# Side-chain changes in a minibinder against a Brassica BTB domain-containing protein

The starting design is a helical minibinder of 74 residues that has no well-defined placement on its target, a BTB domain-containing protein from Brassica. All structures and shifts in binding described here are computed, and none has been checked by measurement.

Target sequence, possibly a single domain of the protein: MTTQTNVEVFTHGLVKVLKEQWRVDVWLMPSHNNDGDELIAAHKIILAARSKVFATMFESDKIKNWTVHETITLSDLKREELEVFVEFCYAGECMPSEKLKKHAMSLYRASDKYEIPYLRDLCRNHIMSSINASNAVEILELSRLPLDKTLSEFANNYIEFHSSIIFPLDRFRT

Starting binder sequence: SSSSSAAEAQRAELIARLERLQREAVAEKKRNGSAEILVREMRTLEKLLERVEAATGSSSEAARFSAFRRRFLQ

Predicted structure:
Amino acid sequence: MTTQTNVEVFTHGLVKVLKEQWRVDVWLMPSHNNDGDELIAAHKIILAARSKVFATMFESDKIKNWTVHETITLSDLKREELEVFVEFCYAGECMPSEKLKKHAMSLYRASDKYEIPYLRDLCRNHIMSSINASNAVEILELSRLPLDKTLSEFANNYIEFHSSIIFPLDRFRT
Amino acid sequence: SSSSSAAEAQRAELIARLERLQREAVAEKKRNGSAEILVREMRTLEKLLERVEAATGSSSEAARFSAFRRRFLQ
């Protein structure tokens, strides 16, 4: 007997509600949203359940006036990144890892900002598995504030061990 | 025509990161009395900068950052 089937069915229902935009009550604006077009719809209660930052933000909300459609600007996430971020809030561990991997660094930053530790941990794993000469210095900077000792030690060690291939990379590749 | 242009861009980026890190380390030490994590990052990036400068024959900006880091640790 498997309990994972029940979790998958429940999660599928939540993701379906998101995709169908059933009774959404908040709209999220990504960075560089040009023409003011399609915003990303969500449910405040789901975001607040995943993120203390959203929970605090919505706690001060004067919902008593029955204001249903509130727009929140998330200037640090591009559209595709924000779509994956929101989907994670609904799907959690059931979310396909390839979507997470594609945006791991941006989602790592968002998980710190919005205080979603589980997302941060998942993103750290993908970042560590994808480290290479072209991104190692950025990854080291990413780990600094707030300090992620695991990622910081990993990035420092990678750079020190591979320093000759990180720089110079150059004449033979042009 | 210029693969040394790419290496010079990398050098400039490392210098910019080290300058930011310097300011952050000073602020962190003033705020918390210690900046050990930032100091380790400085040492790591200084080593990278040394290698880029040796490969391009550029003047040693890495020595300037190293002198600051040694004084900052004192």
């Amino acid at each position: 007997m498997t309990t994972q089937t029940n979790v998958e069915v429940f999660t599928h229902g939540l993701v379906k509600v998101l995709k169908e935009q059933w009774r959404v009550d908040v709209w999220l604006m990504p960075s560089h949203n040009n023409d003011g077009d399609e915003l990303i719809a969500a449910h405040k209660i789901i975001l607040a359940a995943r993120s203390k930052v959203f929970a605090t933000m919505f706690e001060s909300d004067k919902i008593k006036n029955w204001t249903v459609h509130e727009t929140i600007t998330l200037s640090d996430l591009k559209r595709e990144e924000l779509e994956v971020f929101v989907e994670f809030c609904y799907a959690g561990e059931c979310m396909p890892s390839e979507k997470l991997k594609k945006h791991a660094m941006s989602l790592y930053r968002a998980s710190d900002k919005y205080e979603i530790p589980y997302l941060r941990d998942l993103c750290r794993n993908h970042i560590m598995s994808s480290i290479n000469a072209s991104n190692a210095v950025e990854i080291l900077e990413l780990s600094r504030l707030p300090l992620d000792k695991t990622l910081s030690e990993f990035a420092n060690n990678y750079i020190e061990f591979h320093s000759s291939i990180i720089f110079p990379l150059d004449r033979f590749r042009t | 025509s210029s693969s040394s242009s790419a290496a010079e861009a990398q050098r400039a980026e490392l210098i910019a990161r080290l300058e930011r890190l310097q300011r952050e380390a000073v602020a962190e030490k003033k705020r918390n009395g210690s900046a050990e994590i930032l100091v380790r990052e400085m040492r790591t990036l200084e080593k990278l900068l040394e290698r880029v400068e040796a490969a391009t024959g550029s003047s040693s900006e890495a020595a300037r950052f190293s002198a600051f880091r040694r004084r900052f640790l004192q």

Each variant is made from the best design so far, called the incumbent, and is compared with it.

## Binder helix 1

All told, the L21→E variant is predicted to bind the target more weakly than the starting design. The change puts a negative charge in place of a hydrophobic side chain in helix 1. Neither design can be placed reliably on the target, so contacts cannot explain the decline. L21 is retained.

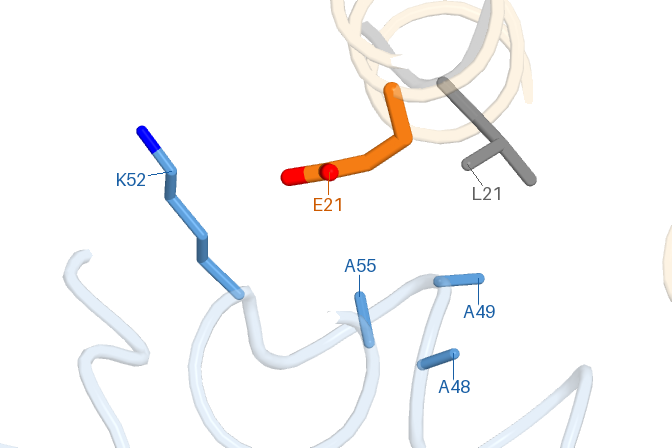
Binder change L21→E near target A48, A49, K52 and A55, with the old binder laid onto the new pose, the old side chain in gray, the new one in orange and target residues in blue. These views use one predicted model apiece and draw its polar contacts as dashes; the text goes by what most predictions agree on, which may be fewer bonds.

Once S3→Y is introduced, the design is predicted to be neither a tighter nor a weaker binder. The aromatic ring adds bulk near the N terminus, but the binding mode remains unresolved with either residue. The starting design stays the incumbent.

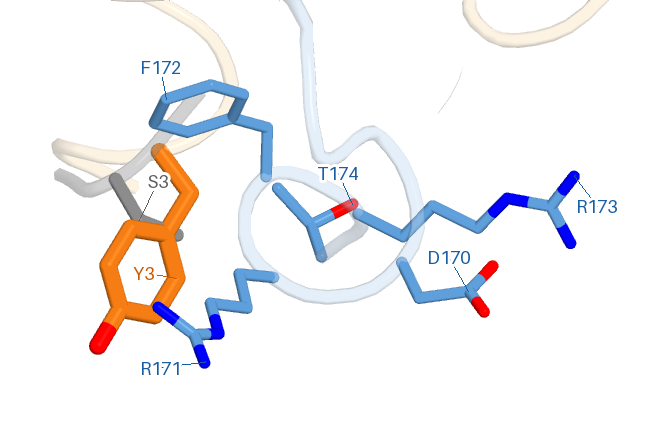
Binder change S3→Y with target residues D170 to T174.

## The surface around target R144 and N156

Predicted engagement of the target by the I37→Y variant intensifies. The binder now adopts a defined pose, in which Y37 of helix 2 lies against target R144 and L147. A tyrosine ring offers a broad face to both a leucine and the long side chain of an arginine, which may help to settle a poorly anchored binder. Y37 is carried forward.

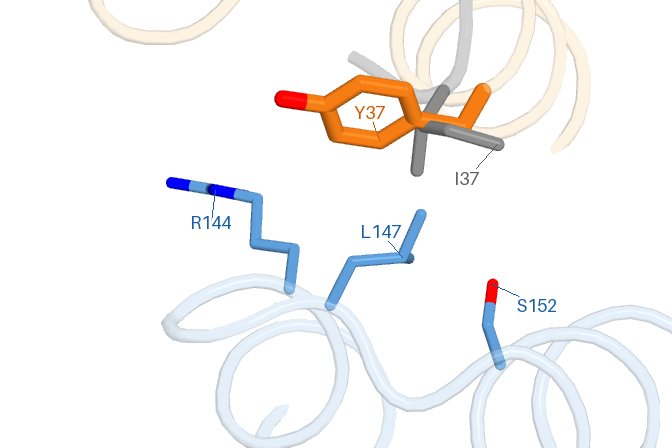
Binder change I37→Y with target R144, L147 and S152.

With the new incumbent as the baseline, Y37→K sharply lowers computed affinity for the target. The ring that rested on target R144 and L147 is gone, and the binder no longer has a clear placement. Lysine probably suits this patch poorly because it brings a positive charge toward R144 and covers L147 less well. Y37 stays.

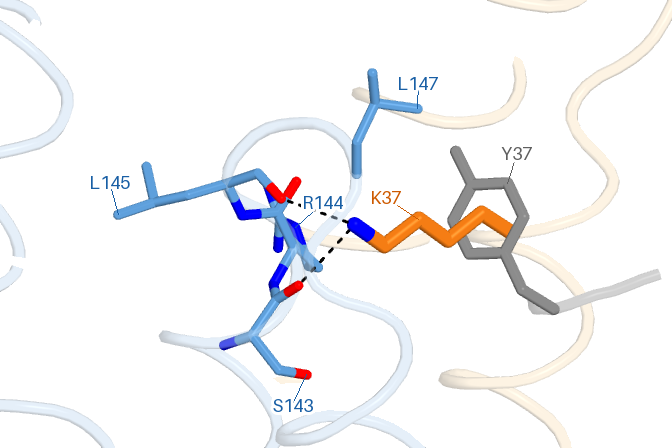
Binder change Y37→K with target S143, R144, L145 and L147.

The modelled interaction between the target and the E41→L variant suffers severely. In the incumbent, E41 of helix 2 contacts target L140 and R144 and forms a salt bridge with the arginine. Leucine might seem a natural partner for L140, yet the variant yields no dependable pose. The site plausibly needs a side chain that can make polar interactions as well as pack, and the change is discarded.

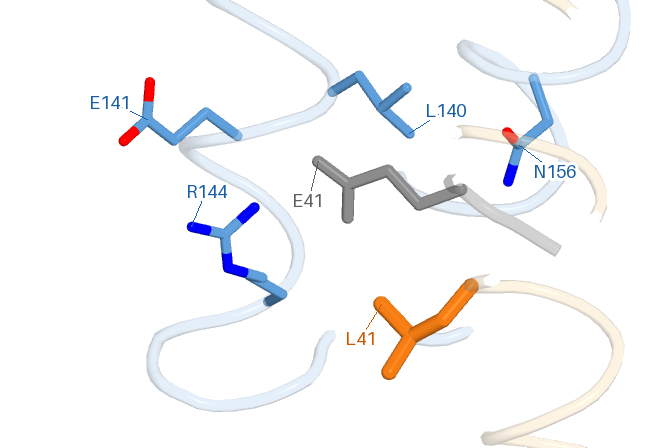
Binder change E41→L, with the variant laid onto the earlier design's pose, beside target L140, E141, R144 and N156.

The R40→M change is expected to leave this binder far less able to bind the target. Binder R40 lies along target N156, donates a hydrogen bond to N157 and pairs with the negative charge of E160. Methionine is also long and flexible, but it cannot replace those polar interactions. Their loss is a likely reason that the pose becomes uncertain, and R40 is kept.

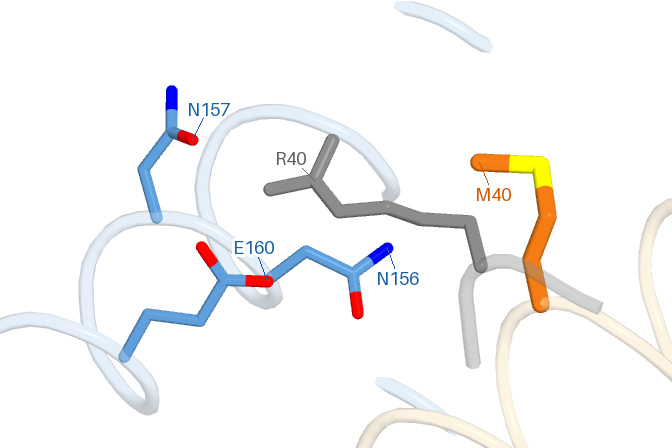
Binder change R40→M with target N156, N157 and E160.

All told, the R20→H variant is predicted to bind the target about as well as the incumbent. R20 of helix 1 forms a salt bridge with target E141, whereas the shorter histidine only grazes target R144. Elsewhere, binder E13 and L14 come into contact with target L169 and P168, respectively, which may offset the lost charge pair. The change is not adopted.

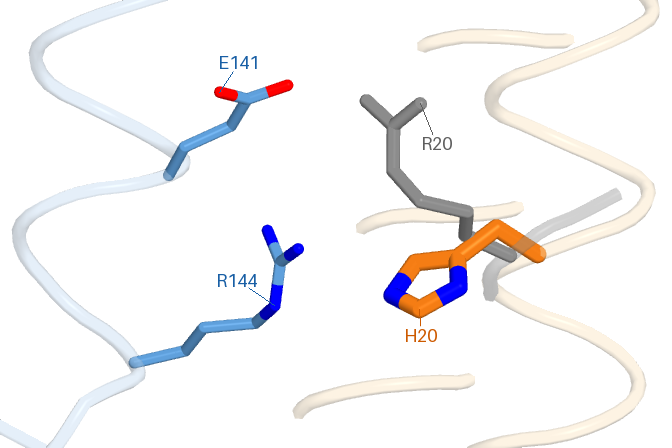
Binder change R20→H with target E141 and R144.

Once E41→N is introduced, the design becomes a tighter binder in the prediction. Position 41 gives up its salt bridge with target R144, stays against L140 and gains a hydrogen bond to N156. In helix 1, binder Q10 now hydrogen-bonds to the backbone of target L169, while binder E13 and L14 meet target L169 and P168. Taken with the leucine result, this suggests that the site favors a compact hydrogen-bonding side chain and does not require a charge. The variant becomes the incumbent.

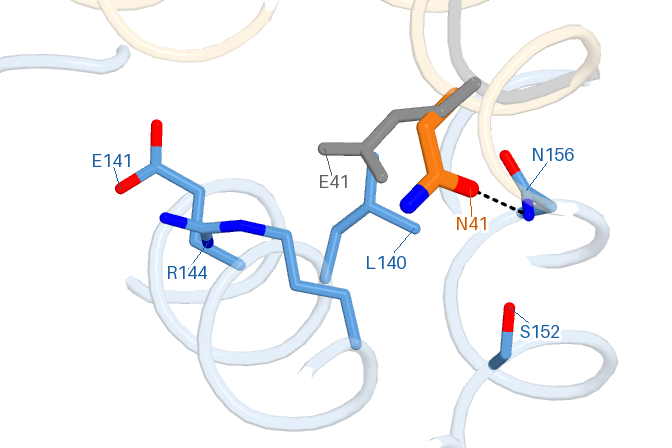
Binder change E41→N with target L140, E141, R144, S152 and N156.

## The target's C-terminal segment and the adjoining surface

Computed engagement of the target by the Q10→F variant intensifies. Binder Q10 touches target P168 and L169 and hydrogen-bonds to the L169 backbone, whereas F10 settles against I166 and F167. Nearby, binder A7 gains contact with target F167 and F172, and binder S3 forms a hydrogen bond to the backbone of target R171. Binder E13, L14 and L48 release target L169, P168 and I159, respectively. Burying an aromatic ring against hydrophobic side chains appears to outweigh these losses, and F10 is carried forward.

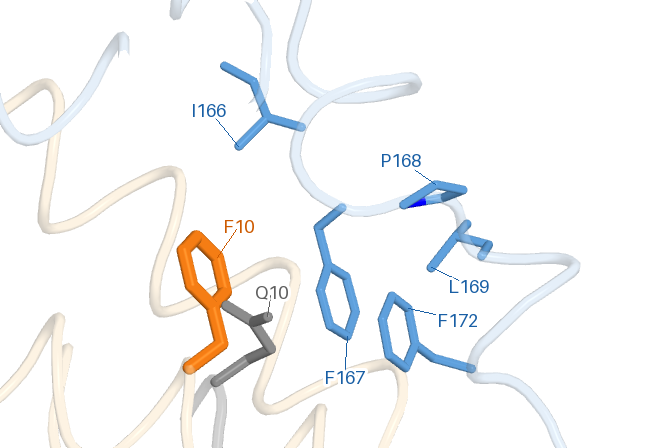
Binder change Q10→F with target I166, F167, P168, L169 and F172.

The predicted interaction between the target and the F10→I/E24→G/N41→T variant suffers greatly. In the incumbent, F10 covers target I166 and F167, E24 forms a salt bridge with target R144, and N41 hydrogen-bonds to target S152 and N156. The variant has no reliable pose. Isoleucine lacks the ring, glycine removes the charge and tends to destabilize helices, and threonine has less reach than asparagine. Any of these could contribute, but their effects cannot be separated, and none of the changes is kept.

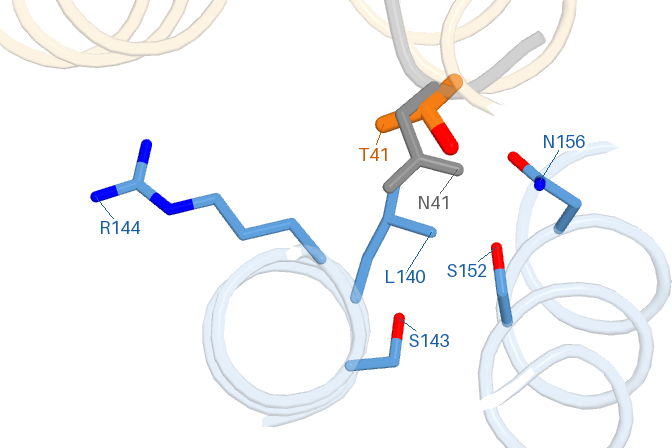
Binder change N41→T with target L140, S143, R144, S152 and N156.

With the incumbent as the baseline, Y37→I keeps predicted affinity for the target roughly level. The restored isoleucine still contacts target L147 and also reaches K149. Binder F10, R20 and E28 gain packing against target V137, R144 and L147, respectively, while binder A7, F10 and L14 lose it against target F167, I166 and V137. The earlier advantage of tyrosine thus seems to depend on context: with N41 and F10 present, either hydrophobic side chain may suffice. The incumbent keeps Y37.

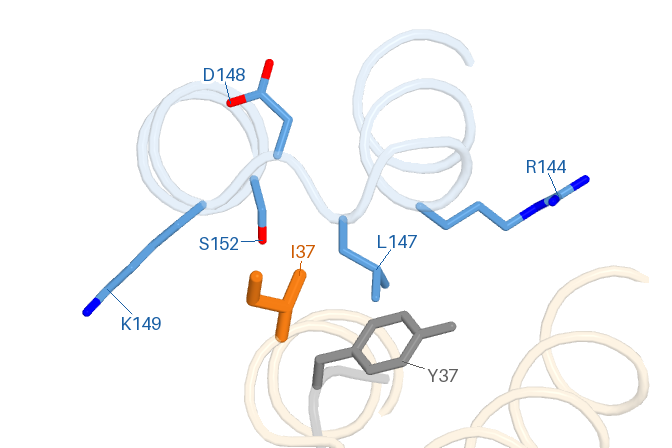
Binder change Y37→I with target R144, L147, D148, K149 and S152.

The L48→M change is expected to leave this binder much less able to bind the target. L48 of helix 2 rests on target I166, and methionine extends that contact to V137 and I159. However, binder F10 parts from target I166, and binder S3 and R51 lose their hydrogen bonds to the backbones of target R171 and S163. The longer side chain may disturb the surrounding fit even as it touches more of the target. L48 is retained.

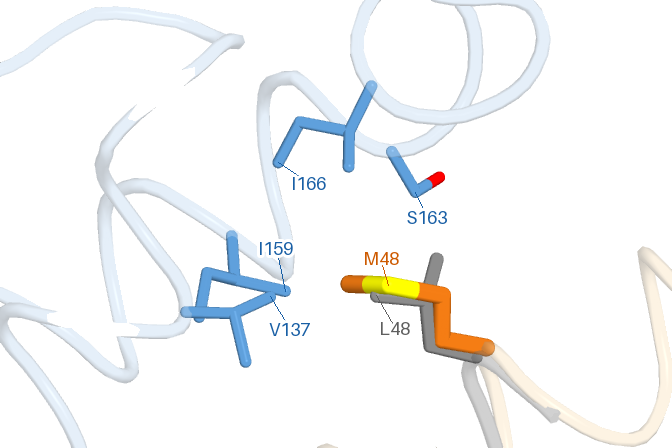
Binder change L48→M with target V137, I159, S163 and I166.

All told, the A55→G variant is modelled to bind the target much as the incumbent does. The methyl group of A55, in helix 2, sits against target F167, while glycine makes only glancing contact with L169, F172, R173 and T174. Binder F10 picks up target V137, perhaps compensating for the small loss of packing. A55 stays.

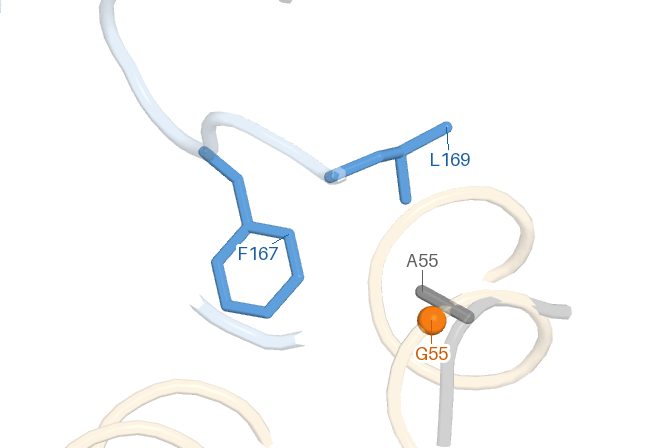
Binder change A55→G with target F167 and L169.

## The edges of the interface

Once A6→E/Y37→I/T56→L is introduced, the design is predicted to become a tighter binder. Binder E6 lies against target F172, which alanine only brushed, and L56 lightly touches target T174, whereas threonine had no lasting contact. At the other end of the interface, I37 keeps target L147 and adds K149. Binder E28 and L38 also close onto target L147, and N41 gains a hydrogen bond to target S143, although binder L14 leaves target V137. Because Y37→I alone is neutral, the gain presumably involves E6, L56 or the combination, but no single change can be credited. All three are carried forward.

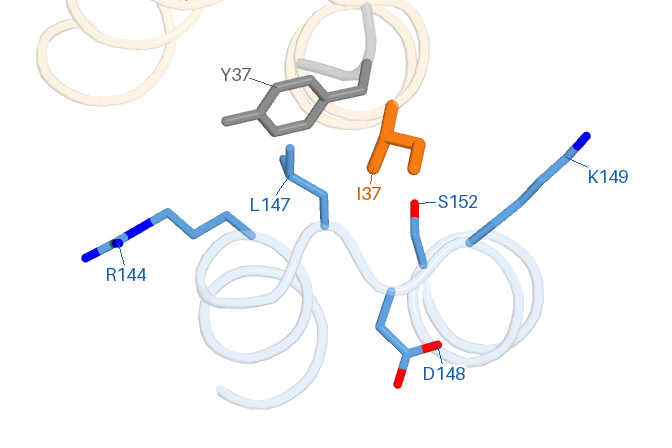
Binder change Y37→I, as part of A6→E/Y37→I/T56→L, with target R144, L147, D148, K149 and S152.

Modelled engagement of the target by the R20→Q variant wanes steeply. In this incumbent, R20 lies against target R144 despite their like charges, so a neutral side chain might be expected to relieve repulsion. Instead, Q20 finds no stable partner and the binder shifts on the target. Binder R17 and L21 lose their packing against target E141 and R144, and N41 loses its hydrogen bond to target S143. Packing by R20 may help to hold this pose, although the contacts do not fully explain why histidine is tolerated in an earlier background. R20 is retained.

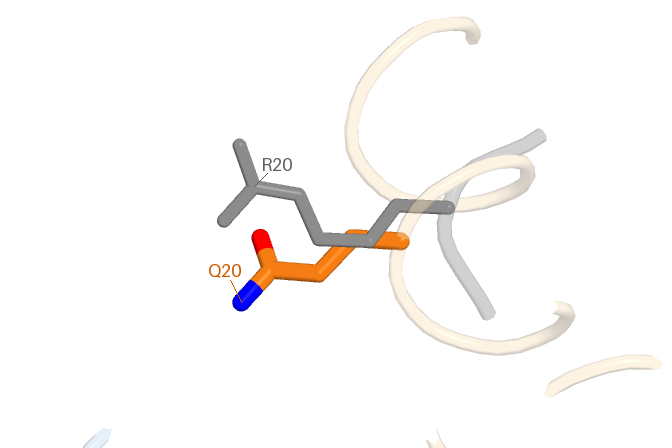
Binder change R20→Q, with the old binder laid onto the new pose and no target residue near enough to be drawn.

## The interface as a whole

The best design overall is the A6→E/Y37→I/T56→L variant, which has a well-defined modelled interface and is predicted to bind far better than the starting design. Because position 37 has returned to isoleucine, its net difference from the start is A6→E/Q10→F/E41→N/T56→L.

Final binder sequence: SSSSSEAEAFRAELIARLERLQREAVAEKKRNGSAEILVRNMRTLEKLLERVEAALGSSSEAARFSAFRRRFLQ

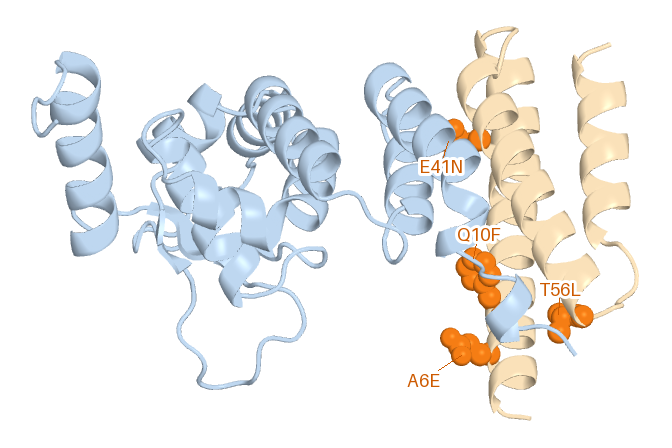
The whole final complex, with the target in pale blue, the binder in pale orange and the side chains that differ from the start as orange spheres.

The predictions favor a binder that presents two helices, with a polar center flanked by hydrophobic packing. At the target's C-terminal end, they favor an aromatic ring at binder position 10, which joins A7, V52 and A55 around target F167, and a leucine at position 48 against target I166. At the opposite end, target L147 suits a hydrophobic partner at position 37, where tyrosine and isoleucine serve about equally once the rest of the interface is established.

In the center, the predictions favor a short hydrogen-bonding amide at position 41, facing target S143, S152 and N156, and an arginine at position 40, reaching target N157 and E160. Binder R17 and E24 complement the charges of target E141 and R144, although neither is changed in isolation.

The changes that the predictions disfavor are lysine at position 37, nonpolar replacements at 40 or 41, methionine at 48, glutamate at 21 in the starting design and glutamine at 20 in the final one. They also caution against judging a side chain by its own contacts alone, since adding local packing or removing an apparent charge clash can come at the cost of interactions elsewhere.